# Tuning a minibinder against a Methanofollis output domain

The target, a Metanogen output domain-containing protein from Methanofollis, poses a mixed chemical problem. Its site combines a strand that offers backbone hydrogen bonds, an oily patch rich in methionine and phenylalanine, and a rim with both acidic and basic side chains. A binder has to cover the oily surface without leaving the polar groups around it short of partners.

Target sequence: MAKDLIEEIPPMARWRFAARAAALIPALYSCALRGEGTGAVEEREQMIWYAIGREVKEIVDTFGISTDNAEEIAGALRVGAVVLFGPAFRITVLPASGEAATVVMKGCPFTGTLREAGCDLFAGASWCMPFAISAVEHLNGAFTLRFVRARCMGDAQCEMVIRKREEGE

Starting binder, 78 residues: MIYRIIWNGRPMMELTAEELIEFFRRFSPEFPADVSPDSPEFREAVERLLDSGKLSRPMRRVAEAFRRPGNVEKLPLN

The predicted pose of the binder on its target:
């Protein structure tokens, strides 16, 4: 009886390795590109992570997760981040109105993968911010996400505000 | 007053004046505490911080936003 080696690996383990690879890639390329110019490289990085943020919507739509208000959108972001990059994301959604929610993050996989790569532990904001902002915009275009604090910029925790767009934004 | 920081044409961060000054003082305690982000003194302090070579890439991006008028937008508090 021929056995499919992939089928013998438990799905949770397959996910764990794939999510780790996804979290390691930006740490490794950031290290490799550290000495390069900032303009075109950073523009391309932002474009890439905006595209990756869209994948959160694909996950959320696949599983029918509601995104009609700020708290639901914050929860959907948490789901997408963990599915794509693994359970080292430690995300808490703070209670708010239907038009605003605060997302607090006390841990993320990128701190660990940057440490393993031997690189600048503060580099993660360069991709994490575009990713999170894009994810929320794609989940519900009536809402935005903006960072107020970032661990990879020296804060004790990341804090993001998801809120309904004001007219004229 | 909220200061919205723009990276490559996209808004990323929104900070009050106090939060913005705290942001820079966290890594450079000599950064002035009692200045408006709209003042020449603040801008000069940001330039000294950039010249120090001590900023991480994302922190440098925030500081560099103050070099160009279109990269920092001012929004009223709600």
């Amino acid at each position: 009886m021929a056995k499919d080696l992939i089928e013998e690996i438990p799905p949770m383990a397959r996910w764990r390795f794939a999510a780790r690879a996804a979290a390691l890639i930006p740490a490794l390329y950031s290290c490799a590109l550290r000495g390069e110019g900032t303009g075109a490289v950073e523009e391309r990085e932002q474009m890439i992570w905006y595209a990756i943020g869209r994948e959160v919507k694909e996950i959320v739509d696949t599983f029918g997760i509601s995104t009609d208000n700020a708290e639901e959108i914050a929860g959907a972001l948490r789901v997408g981040a963990v599915v794509l990059f693994g359970p080292a994301f430690r995300i808490t959604v703070l209670p708010a109105s239907g038009e605003a929610a605060t997302v607090v993050m006390k841990g993320c996989p990128f701190t660990g993968t940057l440490r393993e790569a031997g690189c600048d532990l503060f580099a993660g904001a360069s991709w994490c911010m575009p990713f999170a902002i894009s994810a929320v915009e794609h989940l519900n275009g009536a809402f935005t996400l903006r960072f107020v604090r970032a661990r990879c910029m020296g804060d004790a925790q990341c804090e993001m505000v998801i809120r309904k767009r004001e007219e004229g934004e | 007053m909220i200061y919205r920081i723009i990276w490559n044409g996209r808004p990323m961060m929104e900070l009050t004046a106090e939060e913005l000054i705290e942001f820079f003082r966290r890594f450079s305690p000599e950064f002035p505490a009692d200045v408006s982000p709209d003042s020449p003194e603040f801008r000069e302090a940001v330039e000294r911080l950039l010249d120090s070579g001590k900023l991480s890439r994302p922190m440098r991006r925030v500081a560099e936003a103050f070099r160009r008028p279109g990269n920092v937008e001012k929004l009223p508090l709600n």

All structures and outcomes here come from comparing computed predictions, and none is measured.

In the starting model, the binder's second strand pairs with target F147 through the backbones of M12 and E14. Binder W7, F27 and P58 gather around target M153, while arginines reach toward the acidic parts of the rim. Each variant is built on the best design so far and compared with it.

## 1. R10V, R26Y and R57K

Together, R10V, R26Y and R57K are expected to reduce affinity, so the starting design stays. In it, binder R10 rests against target Y50, binder R26 forms a salt bridge with target D155, and binder R57 engages target E45 and S126. Tyrosine cannot replace an ion pair, and lysine keeps the charge but has fewer hydrogen-bond donors than arginine. These are only possible causes, because the variant cannot be placed reliably on the target.

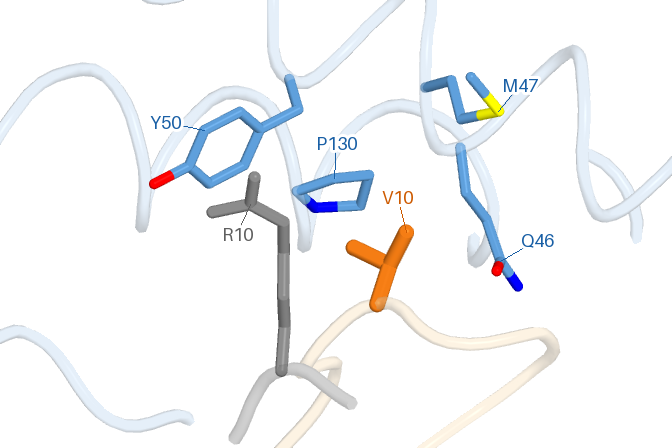
Binder swap R10V, with the old side chain in gray, the new one in orange, and target Q46, M47, Y50 and P130 in blue. Here and below, any dashes link polar atoms that lie close in one sampled model; only those that persist from model to model count as bonds in the text.

## 2. R4W, E14P and R57K

Predicted affinity falls with R4W, E14P and R57K, and the swaps are dropped. Beforehand, binder R4 pairs with target E169, while binder E14 forms salt bridges with target R146 and R163 and a backbone hydrogen bond with target F147. Proline lacks an amide hydrogen and suits a paired strand poorly. That makes E14P a suspect, although the new binding geometry is uncertain.

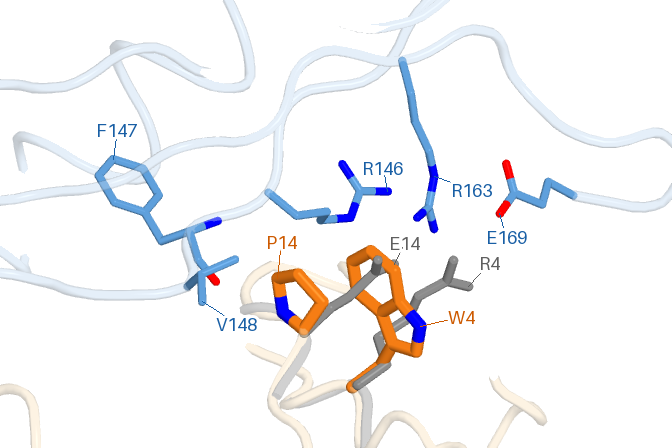
Binder swaps E14P and R4W, overlaid on the earlier pose, near target R146, F147, R163 and E169.

## 3. S56P and N71D

The pair S56P and N71D is expected to enhance affinity greatly, and both swaps are carried forward. Binder P56 lies against target F122, as the serine did. Its ring offers a more hydrophobic surface and may stiffen the loop leading into the third helix. Binder position 71 has no lasting target contact before or after, but an indirect contribution cannot be excluded. Elsewhere, binder R57 gains a hydrogen bond to target T38, while binder M13 and R26 lose some packing.

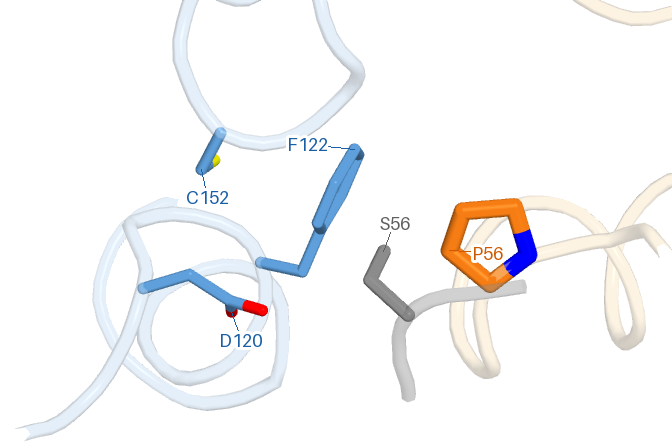
Binder swap S56P beside target D120, F122 and C152.

## 4. L15S, E22N and R26E

Combining L15S, E22N and R26E is expected to reduce affinity sharply, and none is kept. In the best design so far, binder L15 covers target V148, and first-helix residues E22 and R26 pair with target R149 and D155, respectively. The variant has no dependable placement. Plausibly, serine gives up hydrophobic cover, asparagine gives up an ion pair, and glutamate repels target D155.

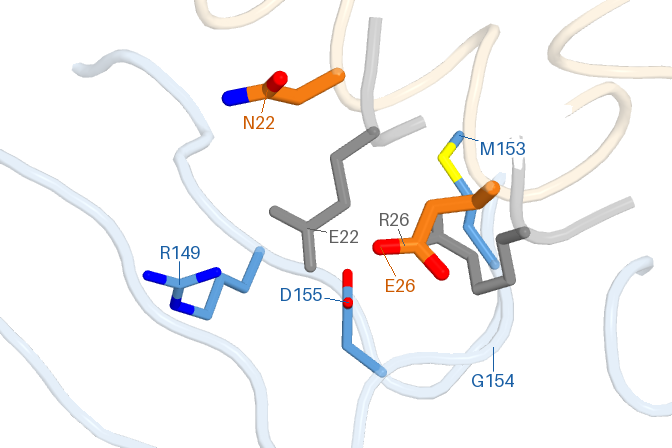
Binder swaps R26E and E22N near target R149, M153, G154 and D155.

## 5. E14D, P58A and N78W

A large loss of affinity is predicted for E14D, P58A and N78W, so the variant is set aside. Binder P58, in the third helix, nestles among target F122, A125 and M153, where alanine would fill less space. E14D shortens the acid facing target R146, and N78W adds bulk at a terminus that had no steady target contact. With no trustworthy model of the complex, the loss cannot be assigned to one swap.

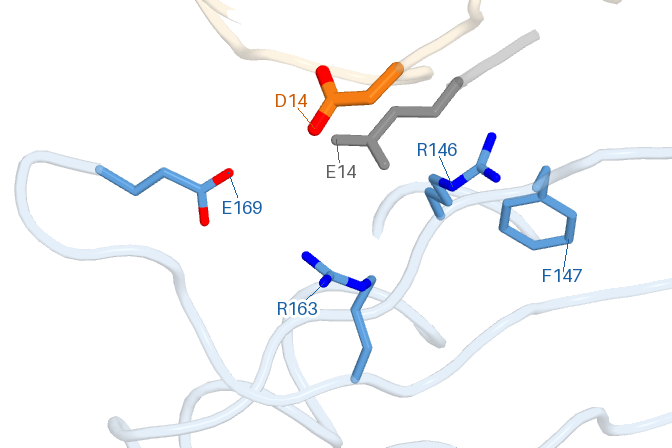
Binder swap E14D with target R146, F147, R163 and E169.

## 6. R61N and V62F

R61N with V62F is expected to reduce affinity markedly, and both are discarded. Binder R61 forms a salt bridge with target E42, which the shorter, neutral asparagine hardly reaches. Binder F62 presses against target M129 and M153, where valine only grazed M153. Meanwhile, binder W7 gains packing on target Q46 and S126 but loses its backbone hydrogen bond to Q46 and its contact with M153. The added ring may therefore disturb a neighbour even as it makes contacts of its own.

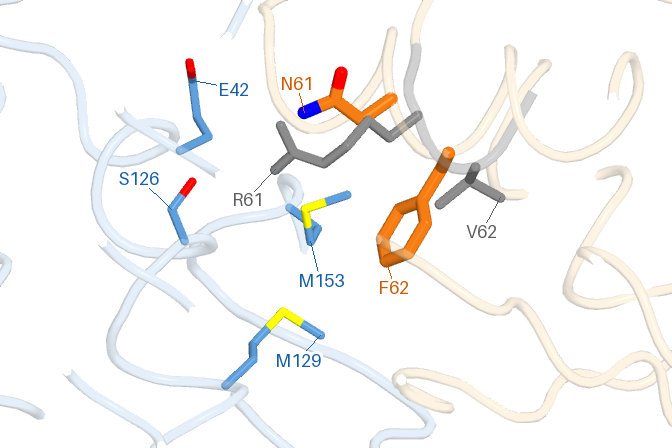
Binder swaps R61N and V62F near target E42, S126, M129 and M153.

## 7. L15R and R61M

Lower affinity is expected from L15R and R61M, leaving the best design so far unchanged. Binder position 15 trades packing on target V148 for a salt bridge with target D155. Binder M61 still touches target E42 but cannot pair with its charge. Another salt bridge appears between binder E19 and target R149, yet the new ion pairs apparently do not repay what is lost.

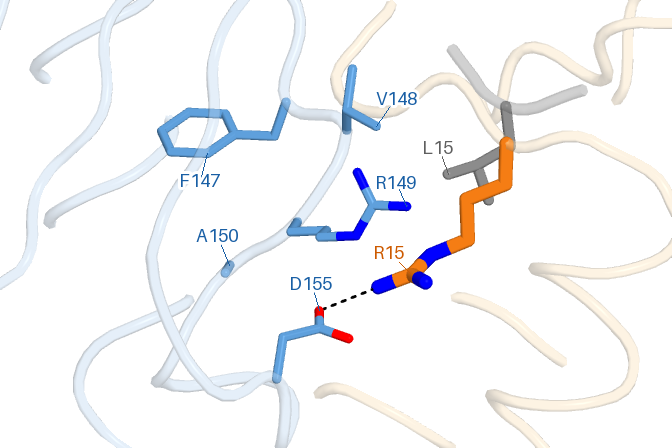
Binder swap L15R with target V148, R149 and D155.

## 8. P58L and R61Y

Introducing P58L and R61Y is expected to reduce affinity greatly, so neither is retained. Leucine may fit poorly where the compact proline meets target F122, A125 and M153, and tyrosine removes the positive charge facing target E42. Both explanations rest on the earlier contacts, since the variant's position is unresolved.

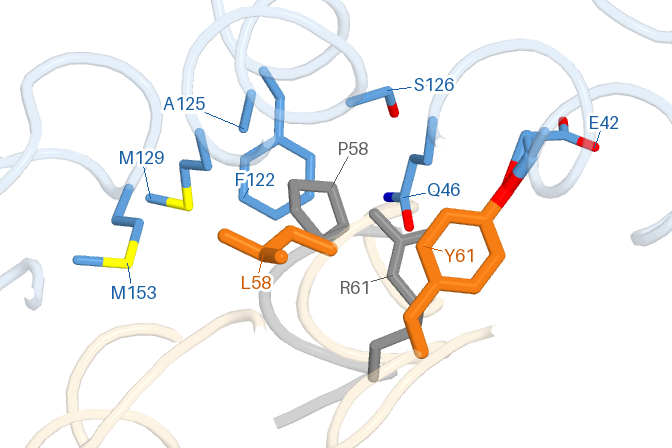
Binder swaps P58L and R61Y among target E42, F122, A125 and M153.

## 9. R4K, M13S and R26M

With R4K, M13S and R26M, predicted affinity drops steeply, and the variant goes no further. Lysine could in principle preserve the salt bridge to target E169. Serine, however, removes most of the second-strand side chain that lies against target F147, and methionine offers target D155 no charge. No reliable complex emerges to separate these effects.

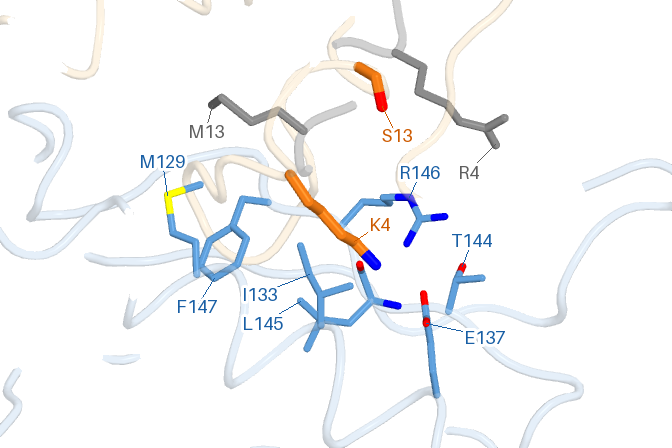
Binder swaps R4K and M13S, overlaid on the earlier pose, near target M129, I133, R146 and F147.

## 10. E14K and E19D

E14K and E19D are expected to reduce affinity severely and are not adopted. Binder E19 only brushes target V148, whereas binder E14 pairs with target R146 and R163. Repulsion between a lysine and those arginines is the likelier cause, though the prediction is too uncertain about placement to show it.

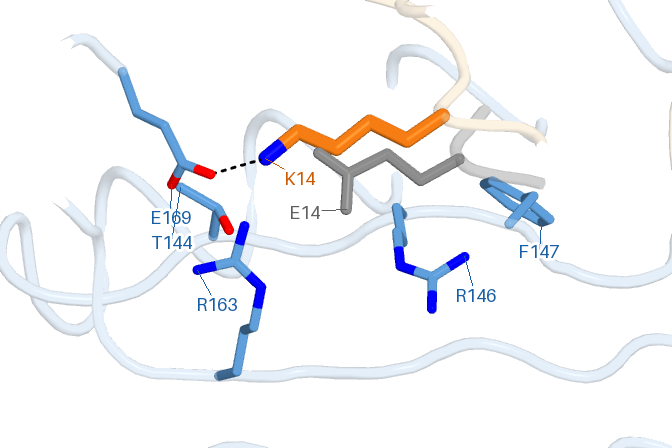
Binder swap E14K with target R146, F147, R163 and E169.

## 11. M12I, E14D and F23K

M12I, E14D and F23K are expected to enhance affinity strongly, and all three enter the best design so far. Binder F23 barely reached target M153, but K23 donates a hydrogen bond to the backbone of target V148 and forms a salt bridge with target D155. Binder I12 packs against target M129 and I133, giving up target Q46 and P130, and its branched side chain suits a strand. Binder D14 still lies against target R146 but loses the glutamate's salt bridges, which are evidently dispensable in this setting.

Both strand positions keep their backbone pairing with target F147, and binder M13 adds contacts with target V148 and M153. The lysine is an appealing explanation, but no variant isolates it. E14D also appeared in variant 5, a reminder that a group's outcome is not a verdict on each member.

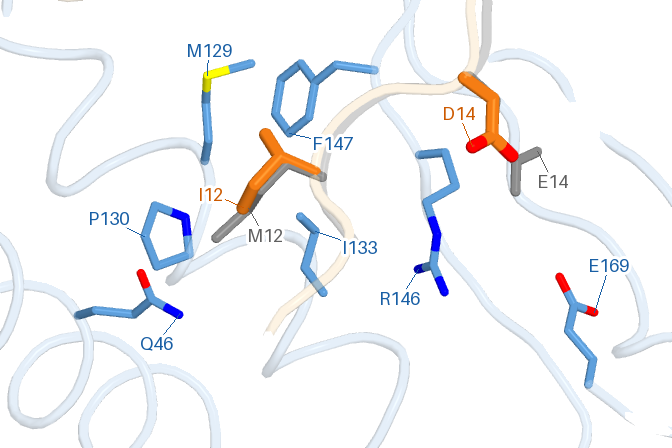
Binder swaps M12I and E14D near target M129, I133, R146 and F147.

## 12. R4H and D14N

Much weaker binding is predicted for R4H with D14N, so both are left behind. Histidine loses binder R4's salt bridge with target E169 and finds no stable replacement. Binder N14 keeps the aspartate's contacts with target R146 and F147, but not its negative charge. Weaker electrostatic attraction could explain the result, along with binder W7 slipping off target M129 and binder R10 off target Q46.

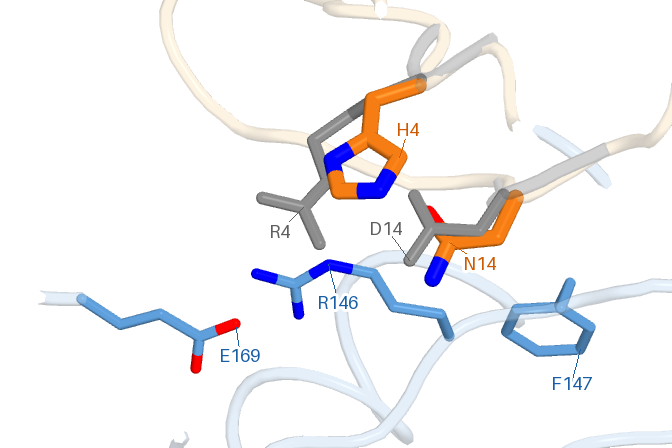
Binder swaps D14N and R4H with target R146, F147 and E169.

## 13. I2V and L75V

The swaps I2V and L75V are expected to reduce affinity and are not kept. Neither strand position touches the target steadily before or after, so direct contacts do not explain the loss. Smaller side chains may alter the binder's own packing, which would fit binder M13 losing contact with target M129 and binder F27 with target F122.

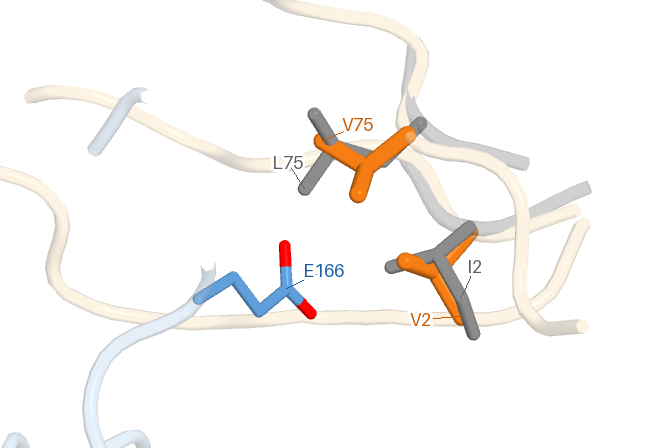
Binder swaps L75V and I2V, with target E166.

## 14. I12G, E22N and P56I

Expected affinity falls far with I12G, E22N and P56I, and the best design so far stands. Glycine removes the side chain covering target M129 and I133 and may loosen the strand paired with target F147. P56I removes the rigid ring beside target F122, while binder E22 by now only skims target R149. The variant's placement is unreliable, so each swap's share is unknown.

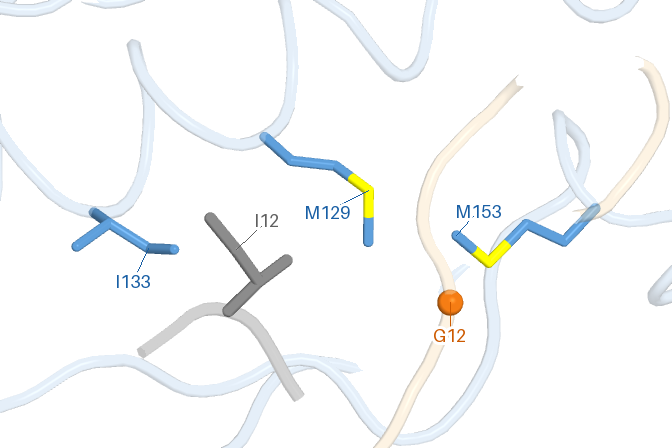
Binder swap I12G, overlaid on the earlier pose, near target M129, I133 and M153.

## 15. W7Q and D14H

W7Q plus D14H is expected to reduce affinity substantially, and the pair is dropped. Binder W7, on the first strand, lies against target M129 and M153, and methionines pack well on aromatic rings. Glutamine would replace that broad face with a polar amide, while histidine would remove the acid beside target R146. Either could matter, and the model settles on no clear arrangement.

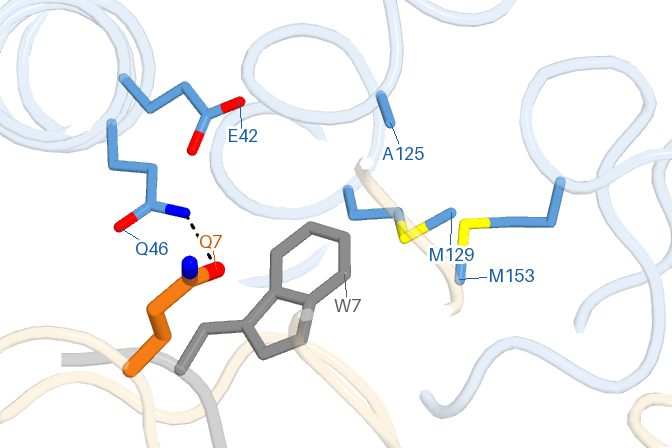
Binder swap W7Q among target Q46, A125, M129 and M153.

## 16. R10A, K23L and R26F

A steep reduction in affinity is expected from R10A, K23L and R26F, which are discarded. Binder K23 and R26 both pair with target D155, and they hydrogen-bond to the backbones of target V148 and G154, respectively. Hydrophobic side chains can do neither job, and alanine is probably too short to span target Q46 and Y50 as binder R10 does. The new contacts cannot be read with confidence.

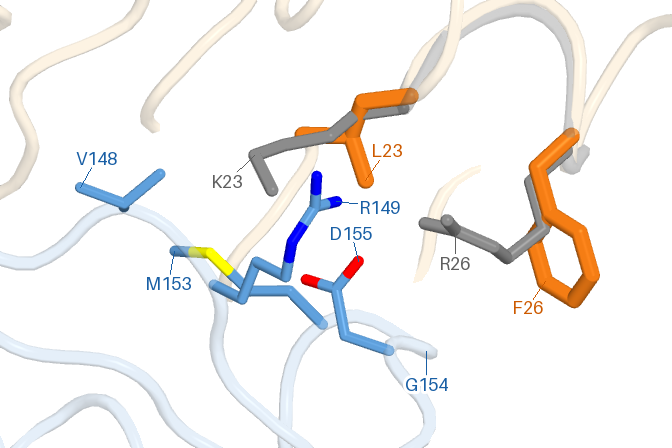
Binder swaps R26F and K23L, overlaid on the earlier pose, near target V148, G154 and D155.

## 17. K23I and F27I

K23I and F27I are expected to reduce affinity, so neither is carried forward. Binder I23 gains packing on target M153 but forfeits the lysine's polar bonds to target V148 and D155. Binder I27 no longer holds target F122 and M153 as phenylalanine did, and binder W7 and M13 also lose some packing. The new hydrophobic contact seems too little compensation.

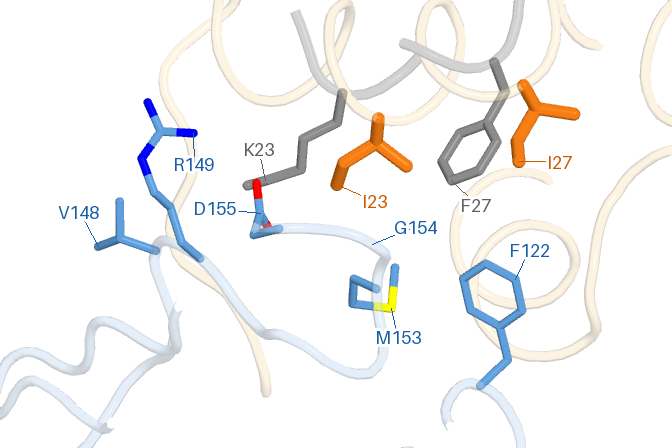
Binder swaps K23I and F27I near target F122, V148, M153 and D155.

## What this target wants from a binder

The best design overall is variant 11, which carries M12I, E14D, F23K, S56P and N71D. Its modelled interface is confident, and its predicted affinity is far above that of the start.

Final binder sequence: MIYRIIWNGRPIMDLTAEELIEKFRRFSPEFPADVSPDSPEFREAVERLLDSGKLPRPMRRVAEAFRRPGDVEKLPLN

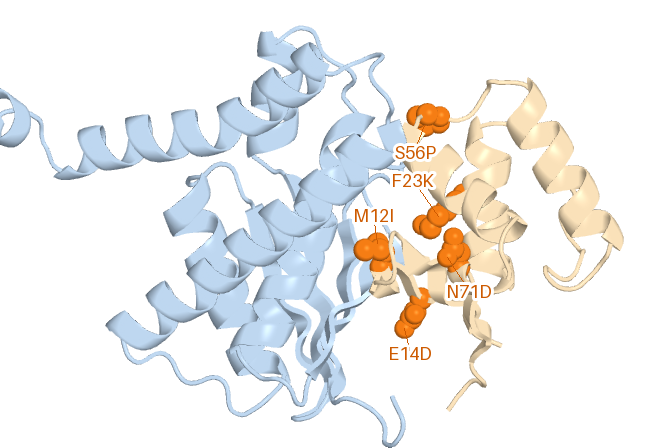
The final complex, with the target in pale blue, the binder in pale orange, and side chains that differ from the start as orange spheres.

The predictions favor a binder strand paired with target F147 through positions 12 and 14, with a hydrophobic side chain at 12 and an acid at 14. Over the patch formed by target F122, M129, V148 and M153, they favor aromatic binder residues W7 and F27, nonpolar M13, L15 and M59, and compact prolines at 56 and 58. At the rim they favor long, positive side chains: binder R4 for target E169, binder K23 and R26 for target D155, and binder R57 and R61 for target E42.

They disfavor proline or glycine in the pairing strand, neutralizing or reversing the rim charges, and trimming hydrophobic side chains, even away from the interface. Extra bulk at binder 58 or 62 also fares poorly, though it is only tried alongside the loss of R61. Since every variant combines swaps, each of these preferences is an inference from the pattern of predictions.